The target is ZnuC, the ATP-binding protein of a high-affinity zinc uptake system from Actinomycetes: MSSPVLSVRRLSVQLSGRRVLSDVTLDLERGEFVGLLGPNGAGKTTLLRSILGFIPVDSGSVSVGGRSRATAVRRAVGYVPQRHEFAWEFPLSVREAVLGGRVVRRGLLRRAAVEDHKAALQALKKVNLEDKADRPIGQLSGGQRQRVLVARALAAQPEVLLLDEPFTGMDVPNAEQLIGLFKQLADEGTTVLMSTHDLGEAVDHCERLVLLNGSVQADSARDDLRQAEPWMRAYGVRENSSLLRTVGVVGAA

The starting design is a 93-residue minibinder: MTRKEQLIEIARLQLEYIQAYNERYGGLDTDKLESMLDEVIDNADLVSDDELDEQLDDTIHDHLARSLSVAAKNMVTDTLGKIASAFLDAVDQ

Computed backbone of the complex, before any changes:
Amino acid sequence: MSSPVLSVRRLSVQLSGRRVLSDVTLDLERGEFVGLLGPNGAGKTTLLRSILGFIPVDSGSVSVGGRSRATAVRRAVGYVPQRHEFAWEFPLSVREAVLGGRVVRRGLLRRAAVEDHKAALQALKKVNLEDKADRPIGQLSGGQRQRVLVARALAAQPEVLLLDEPFTGMDVPNAEQLIGLFKQLADEGTTVLMSTHDLGEAVDHCERLVLLNGSVQADSARDDLRQAEPWMRAYGVRENSSLLRTVGVVGAA
Amino acid sequence: MTRKEQLIEIARLQLEYIQAYNERYGGLDTDKLESMLDEVIDNADLVSDDELDEQLDDTIHDHLARSLSVAAKNMVTDTLGKIASAFLDAVDQ
Repeated sequence: MSSPVLSVRRLSVQLSGRRVLSDVTLDLERGEFVGLLGPNGAGKTTLLRSILGFIPVDSGSVSVGGRSRATAVRRAVGYVPQRHEFAWEFPLSVREAVLGGRVVRRGLLRRAAVEDHKAALQALKKVNLEDKADRPIGQLSGGQRQRVLVARALAAQPEVLLLDEPFTGMDVPNAEQLIGLFKQLADEGTTVLMSTHDLGEAVDHCERLVLLNGSVQADSARDDLRQAEPWMRAYGVRENSSLLRTVGVVGAA
Repeated sequence: MTRKEQLIEIARLQLEYIQAYNERYGGLDTDKLESMLDEVIDNADLVSDDELDEQLDDTIHDHLARSLSVAAKNMVTDTLGKIASAFLDAVDQ
């Protein structure tokens, strides 16, 4: 049968002597739009960075497309960090920032070619920033900055797109437009894993939800997470918490 | 200039930038990076052009990924890519 596009197997990670992730197993299929949920400190960013190879793991393995070699993973995985984790003061145009996403795909020691420029332009079109390609990135609004980061990741034409809190500080109309883009990418075959603390957006739009708090507390289709217990376990809340109404659990008959 | 000679010179120019970056901002063990690159270069005749390219690329990427914040890594890797493009454009003239 088909193999997963992303396979995380029994992944454990310590940071500064403290275990952040314990025995995490997670398989993503091609074209899924998956929400990675959990409280602050649950290990969501650590998991994303471990998949990317930015953080050494204590045990377990990561593969993308059946390959675990660092070069292959870098080429297949697009990463959208939180906006404050990009250097907006660096003197780059939008075009240059998005073209920079091709470096990981083509290799550090190769020249940018016509293919790279075409991919960068196509990514800018997907995020509706083509008309601002020559603008310095420091002059952009927060929503435009987020679109630059998405376009930069898309320029590498990834099989898997990892998004770290992509809607923080974003107004609702801009967030809805980006969610629509992510759903379209998934429909076209790109696998999307999105970490977020916005439970309503995740429940409304992600096909599958993974609840993380050091380990995987639940992993199922959105509609199968109607019981309170997994949410209470993941978030440390009681039966009367308003969180349960937000995620659609409380509606006792 | 052979392809291997081009790759080695690009890697040396990239190391020079990384060393200058480290003098200003810190956070890197550039002596370790230089030693790792020297090992790859000393064995360059034992591998294909593509294998040398990949080994140099992996050595630099892995060092930066483990040493720098996400923001700094993105900025440095973008610049290293520009260095490679500029060198190869000059060689073709």

The site is rich in arginine. Binder helix 3 faces target R69, R74 and R110, while helix 4 runs past target F54, F86 and F90 and reaches R152 and R111. A target loop presents L108 and L109 to both helices and to helix 1. All structures and outcomes here are computed predictions, untested by experiment. Each round mutates the template, meaning the best design so far.

Round 1 is D57→S + R66→H, in helix 3. D57 forms a salt bridge with target R74 and contacts L108, while R66 rests against target P56. If we introduce this pair, we see much looser predicted binding. S57 keeps a hydrogen bond to the target's L108 backbone, and H66 only grazes the surface. Target R74 loses its contacts with binder positions 57, 58 and 61, a likely part of the cost.

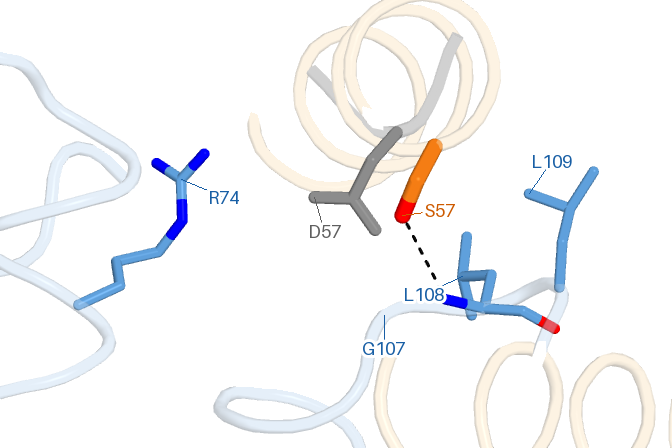
D57→S beside target R74, L108 and L109, with the old side chain gray, the new one orange and target residues blue. Dashes in these pictures mark polar contacts in a single prediction; the description keeps to bonds found in a majority of the models.

Round 2 is D53→Y + H61→F. D53 pairs with target R110, and H61 lies against target R74 and L108. For this variant, predicted affinity falls relative to the template. Y53 hydrogen-bonds to the target backbone at R106 and G107, and F61 keeps the histidine's neighbours. Binder positions 50 and 53 both lose their salt bridges to R110, which the aromatic contacts apparently cannot replace.

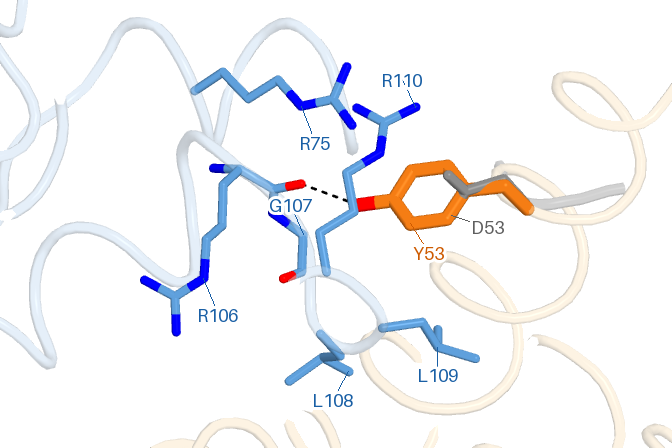
D53→Y beside the target loop from R106 to R110.

Round 3 moves to helix 4 with D78→L + S85→L. D78 touches target G100 and pairs with R152; S85 touches target R111 and hydrogen-bonds to the A112 backbone. The predicted call is sharply reduced binding. No reliable pose emerges, so the loss of two polar anchors is only a possible explanation.

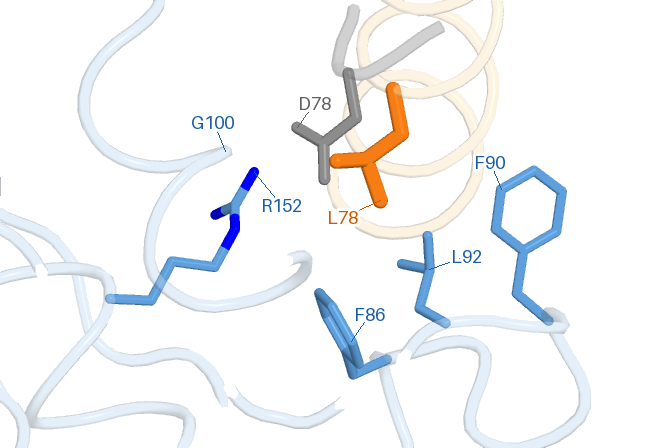
D78→L among target F90, L92, G100 and R152.

Round 4 is T77→W + L88→E. T77 sits against target L108, and L88 against target R110 and R111. With these changes, modelled binding is far looser. W77 meets target F54 instead, and E88 gains a salt bridge to target R111. Packing is lost at target L108, F86 and G100, suggesting a shifted fit that outweighs the added charge pair.

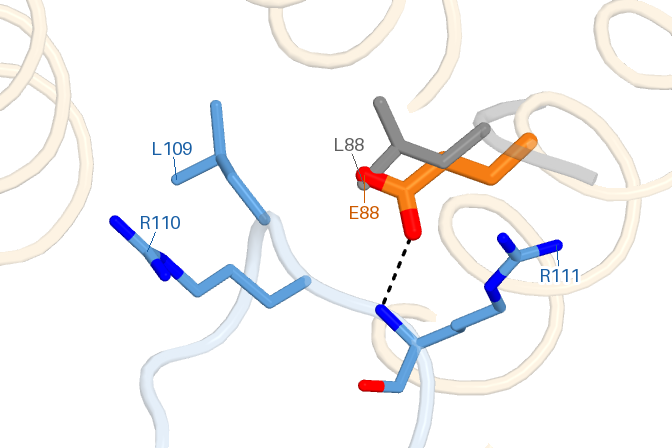
L88→E beside target L109, R110 and R111.

Round 5 is R3→I + M75→H. R3, in helix 1, lies near the like charge of target R110, and M75 leans on target F90. Predicted affinity falls steeply. The binder cannot be placed with confidence; perhaps a polar ring beside F90 costs more than relieving the repulsion gains.

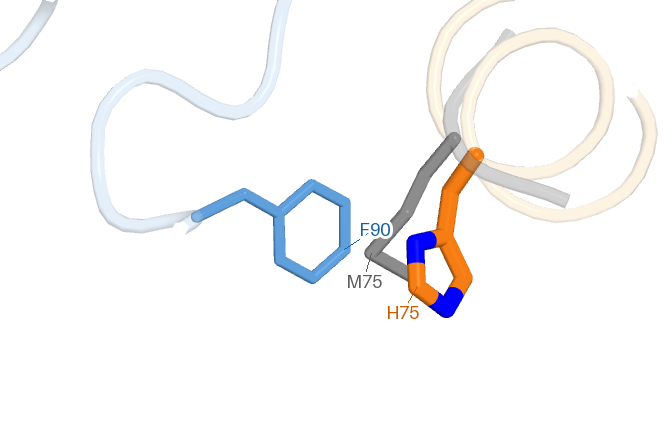
M75→H next to target F90.

Round 6 lengthens two acids, D58→E + D78→E. D58 engages target R69, T71 and R74, while D78 contacts target G100 and R152. The prediction is reduced binding. E58 retains only R69, and E78 keeps R152 but moves onto target F90 and L92. Binder D57 loses a salt bridge and S85 its contacts, so reach may matter even when charge is conserved.

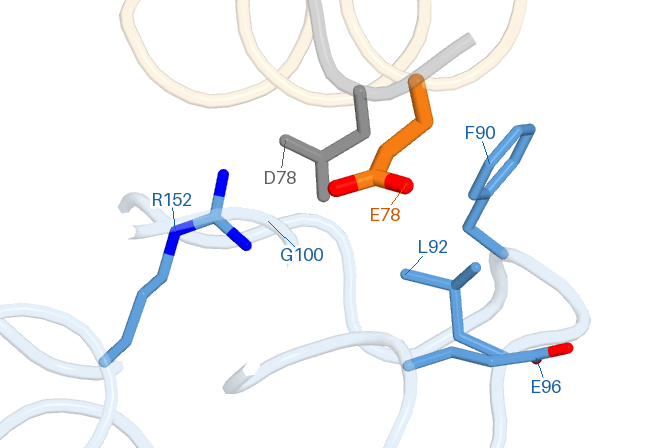
D78→E among target F90, L92, G100 and R152.

Round 7 is R66→Q + D78→W, replacing the residue against target P56 and the partner of target R152. If we make both mutations, expected binding loosens. Q66 makes little contact. W78 lies on target L92, E96 and G100 and hydrogen-bonds to the E96 backbone, but this may not repay the lost salt bridge and P56 contact.

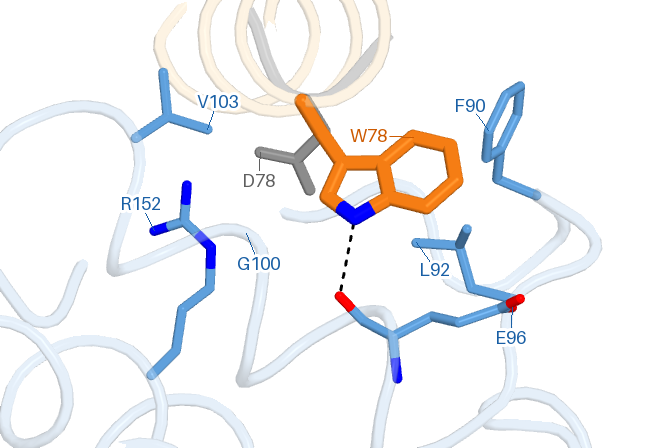
D78→W among target L92, E96, G100 and R152.

Round 8 is V70→Q + D89→E. V70 nestles among target F54, Y79 and P81, and D89 pairs with target R111. Computed affinity drops far below the template's. There is no trustworthy pose to inspect, though a polar amide plausibly suits that hydrophobic patch poorly.

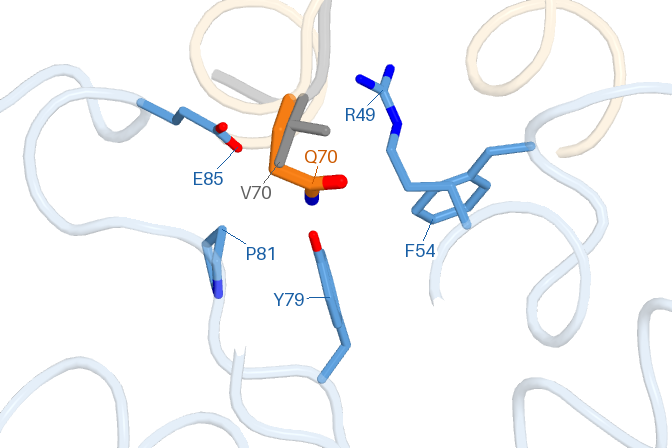
V70→Q against target F54, Y79 and P81.

Round 9 shortens two helix 3 side chains, E54→D + I60→A. E54 pairs with target R69, and I60 touches target L108. The predicted call is greatly reduced binding. The pose is uncertain, but either shorter residue could fall short of its partner.

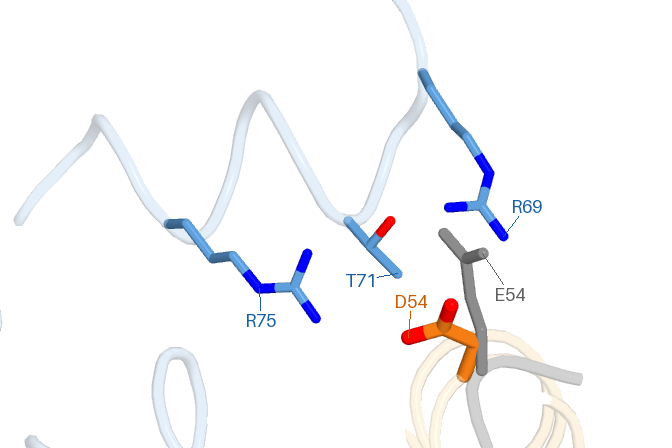
E54→D near target R69, T71 and R75.

Round 10 is I60→Y + L88→Y, at aliphatic residues touching target L108 and target R110 and R111, respectively. With both tyrosines, we see much looser predicted binding. The model settles on no dependable arrangement, so crowding of the target loop remains a guess.

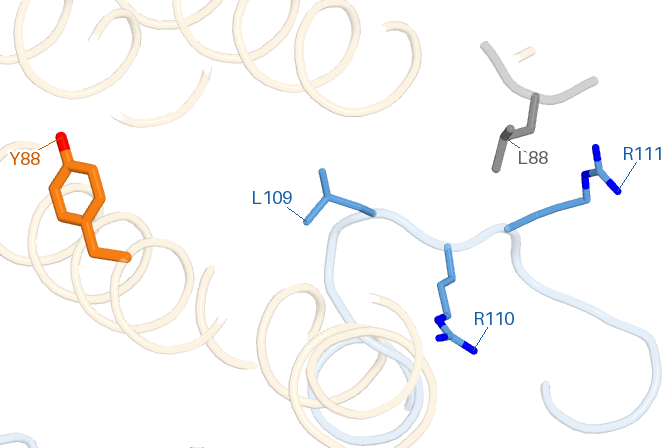
L88→Y, laid onto the earlier design's pose, beside target L109, R110 and R111.

Round 11 is Q14→L + L88→I. Q14, in helix 1, hydrogen-bonds to the target's L108 backbone, and L88 supplements its packing with a backbone hydrogen bond to target R111. Predicted affinity falls sharply. L14 merely brushes target L109, and I88 keeps only the packing. Binder S85 also loses its contacts, suggesting a weaker hold on the loop.

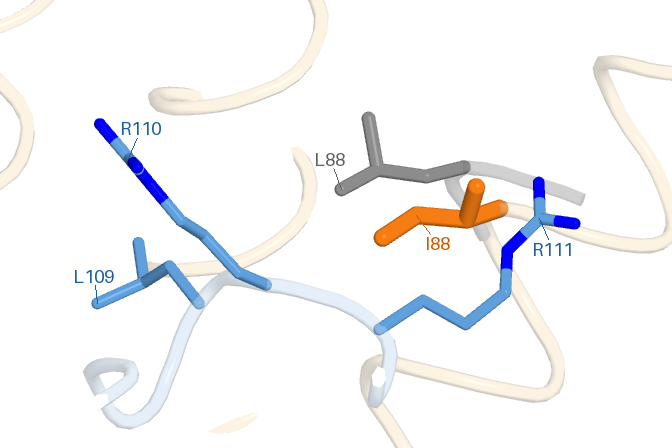
L88→I beside target L109, R110 and R111.

Round 12, still on the starting design, is A71→G + S85→T. A71 touches target E85 and F86 and shares a backbone hydrogen bond with E85; binder S85 contacts target R111 and A112. The prediction is enhanced binding, and this variant becomes the template. G71 keeps the hydrogen bond without the packing, and T85 repeats the serine's contacts. The contacts do not explain the gain.

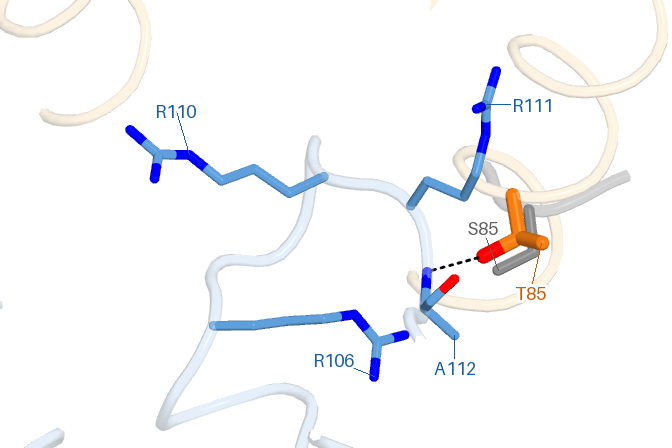
S85→T near target R111 and A112.

Round 13 is G71→A + K82→R. G71 bonds to the backbone of target E85, and K82 skims target L92 and E96. If we introduce these, predicted binding holds about steady, and the template stays. A71 trades the hydrogen bond for packing against target E85 and F86, while R82 remains peripheral. This hints that T85 mattered more than G71, although K82→R clouds the comparison.

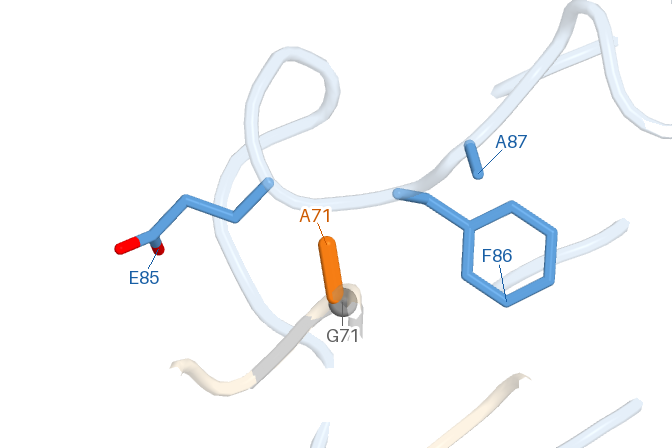
G71→A beside target E85, F86 and A87.

Round 14 is D53→E + D57→N. D53 pairs with target R110, and D57 contacts target R74 and L108. For this variant, modelled affinity falls. E53 keeps its salt bridge and adds packing, and N57 still holds L108. However, binder D50 loses its bridge to R110, and positions 57 and 58 lose theirs to R74. As in round 1, removing the charge at 57 is a plausible cause.

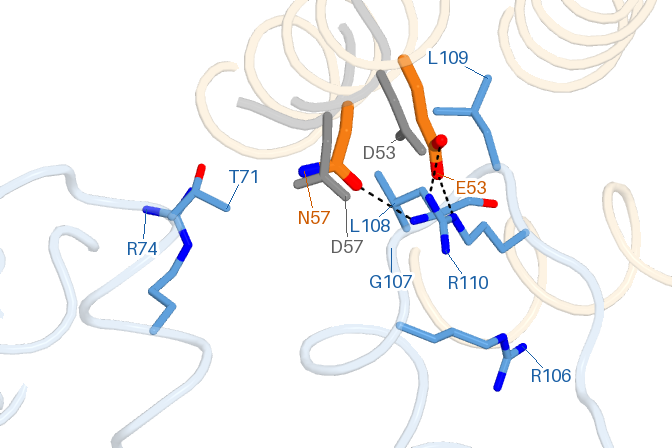
D53→E + D57→N near target R74, L108 and R110.

Round 15 is D53→E + H61→E. D53 again starts paired with target R110, and H61 rests on target R74 and L108. The predicted call is enhanced binding, and both mutations are kept. E53 behaves as before. E61 forms a salt bridge with target R74, hydrogen-bonds to T71 and touches V104 and L108. Binder D57 and D58 leave R74 and pair with target R75 and R69, respectively. The extra acid probably lets helix 3 engage the arginines more fully, though neither mutation is tested alone.

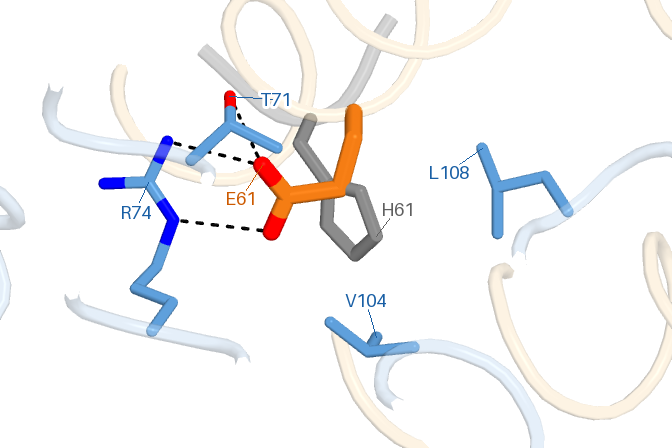
H61→E among target T71, R74, V104 and L108.

The best design carries D53→E + H61→E + A71→G + S85→T. It has a confidently modelled interface and is predicted to bind far better than the start: MTRKEQLIEIARLQLEYIQAYNERYGGLDTDKLESMLDEVIDNADLVSDDELEEQLDDTIEDHLARSLSVGAKNMVTDTLGKIATAFLDAVDQ

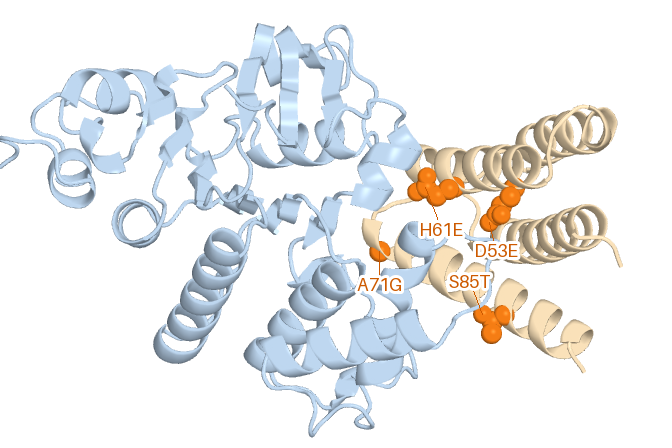
The final complex, with the target pale blue, the binder pale orange and side chains that differ from the start as orange spheres.

The predictions favor an acidic helix 3, with binder E53, E54, D57, D58, E61 and D62 facing target R69, R74, R75 and R110. On helix 4, they favor aspartate at 78 for target R152, a small hydroxyl residue at 85 for the target's A112 backbone, and D89 and D92 near target R111. The hydrophobic contacts to preserve are binder L7, I10, L56 and I60 around target L108 and L109, V70 on target F54, M75 on target F90, and L88 along target R110 and R111. Binder Q14 adds a hydrogen bond to that loop.

Because mutations come in pairs, the warnings are provisional. The predictions disfavor neutralizing binder position 57, enlarging 78, making 70 or 75 polar, reshaping 60 or 88, and trading salt bridges for aromatic bulk.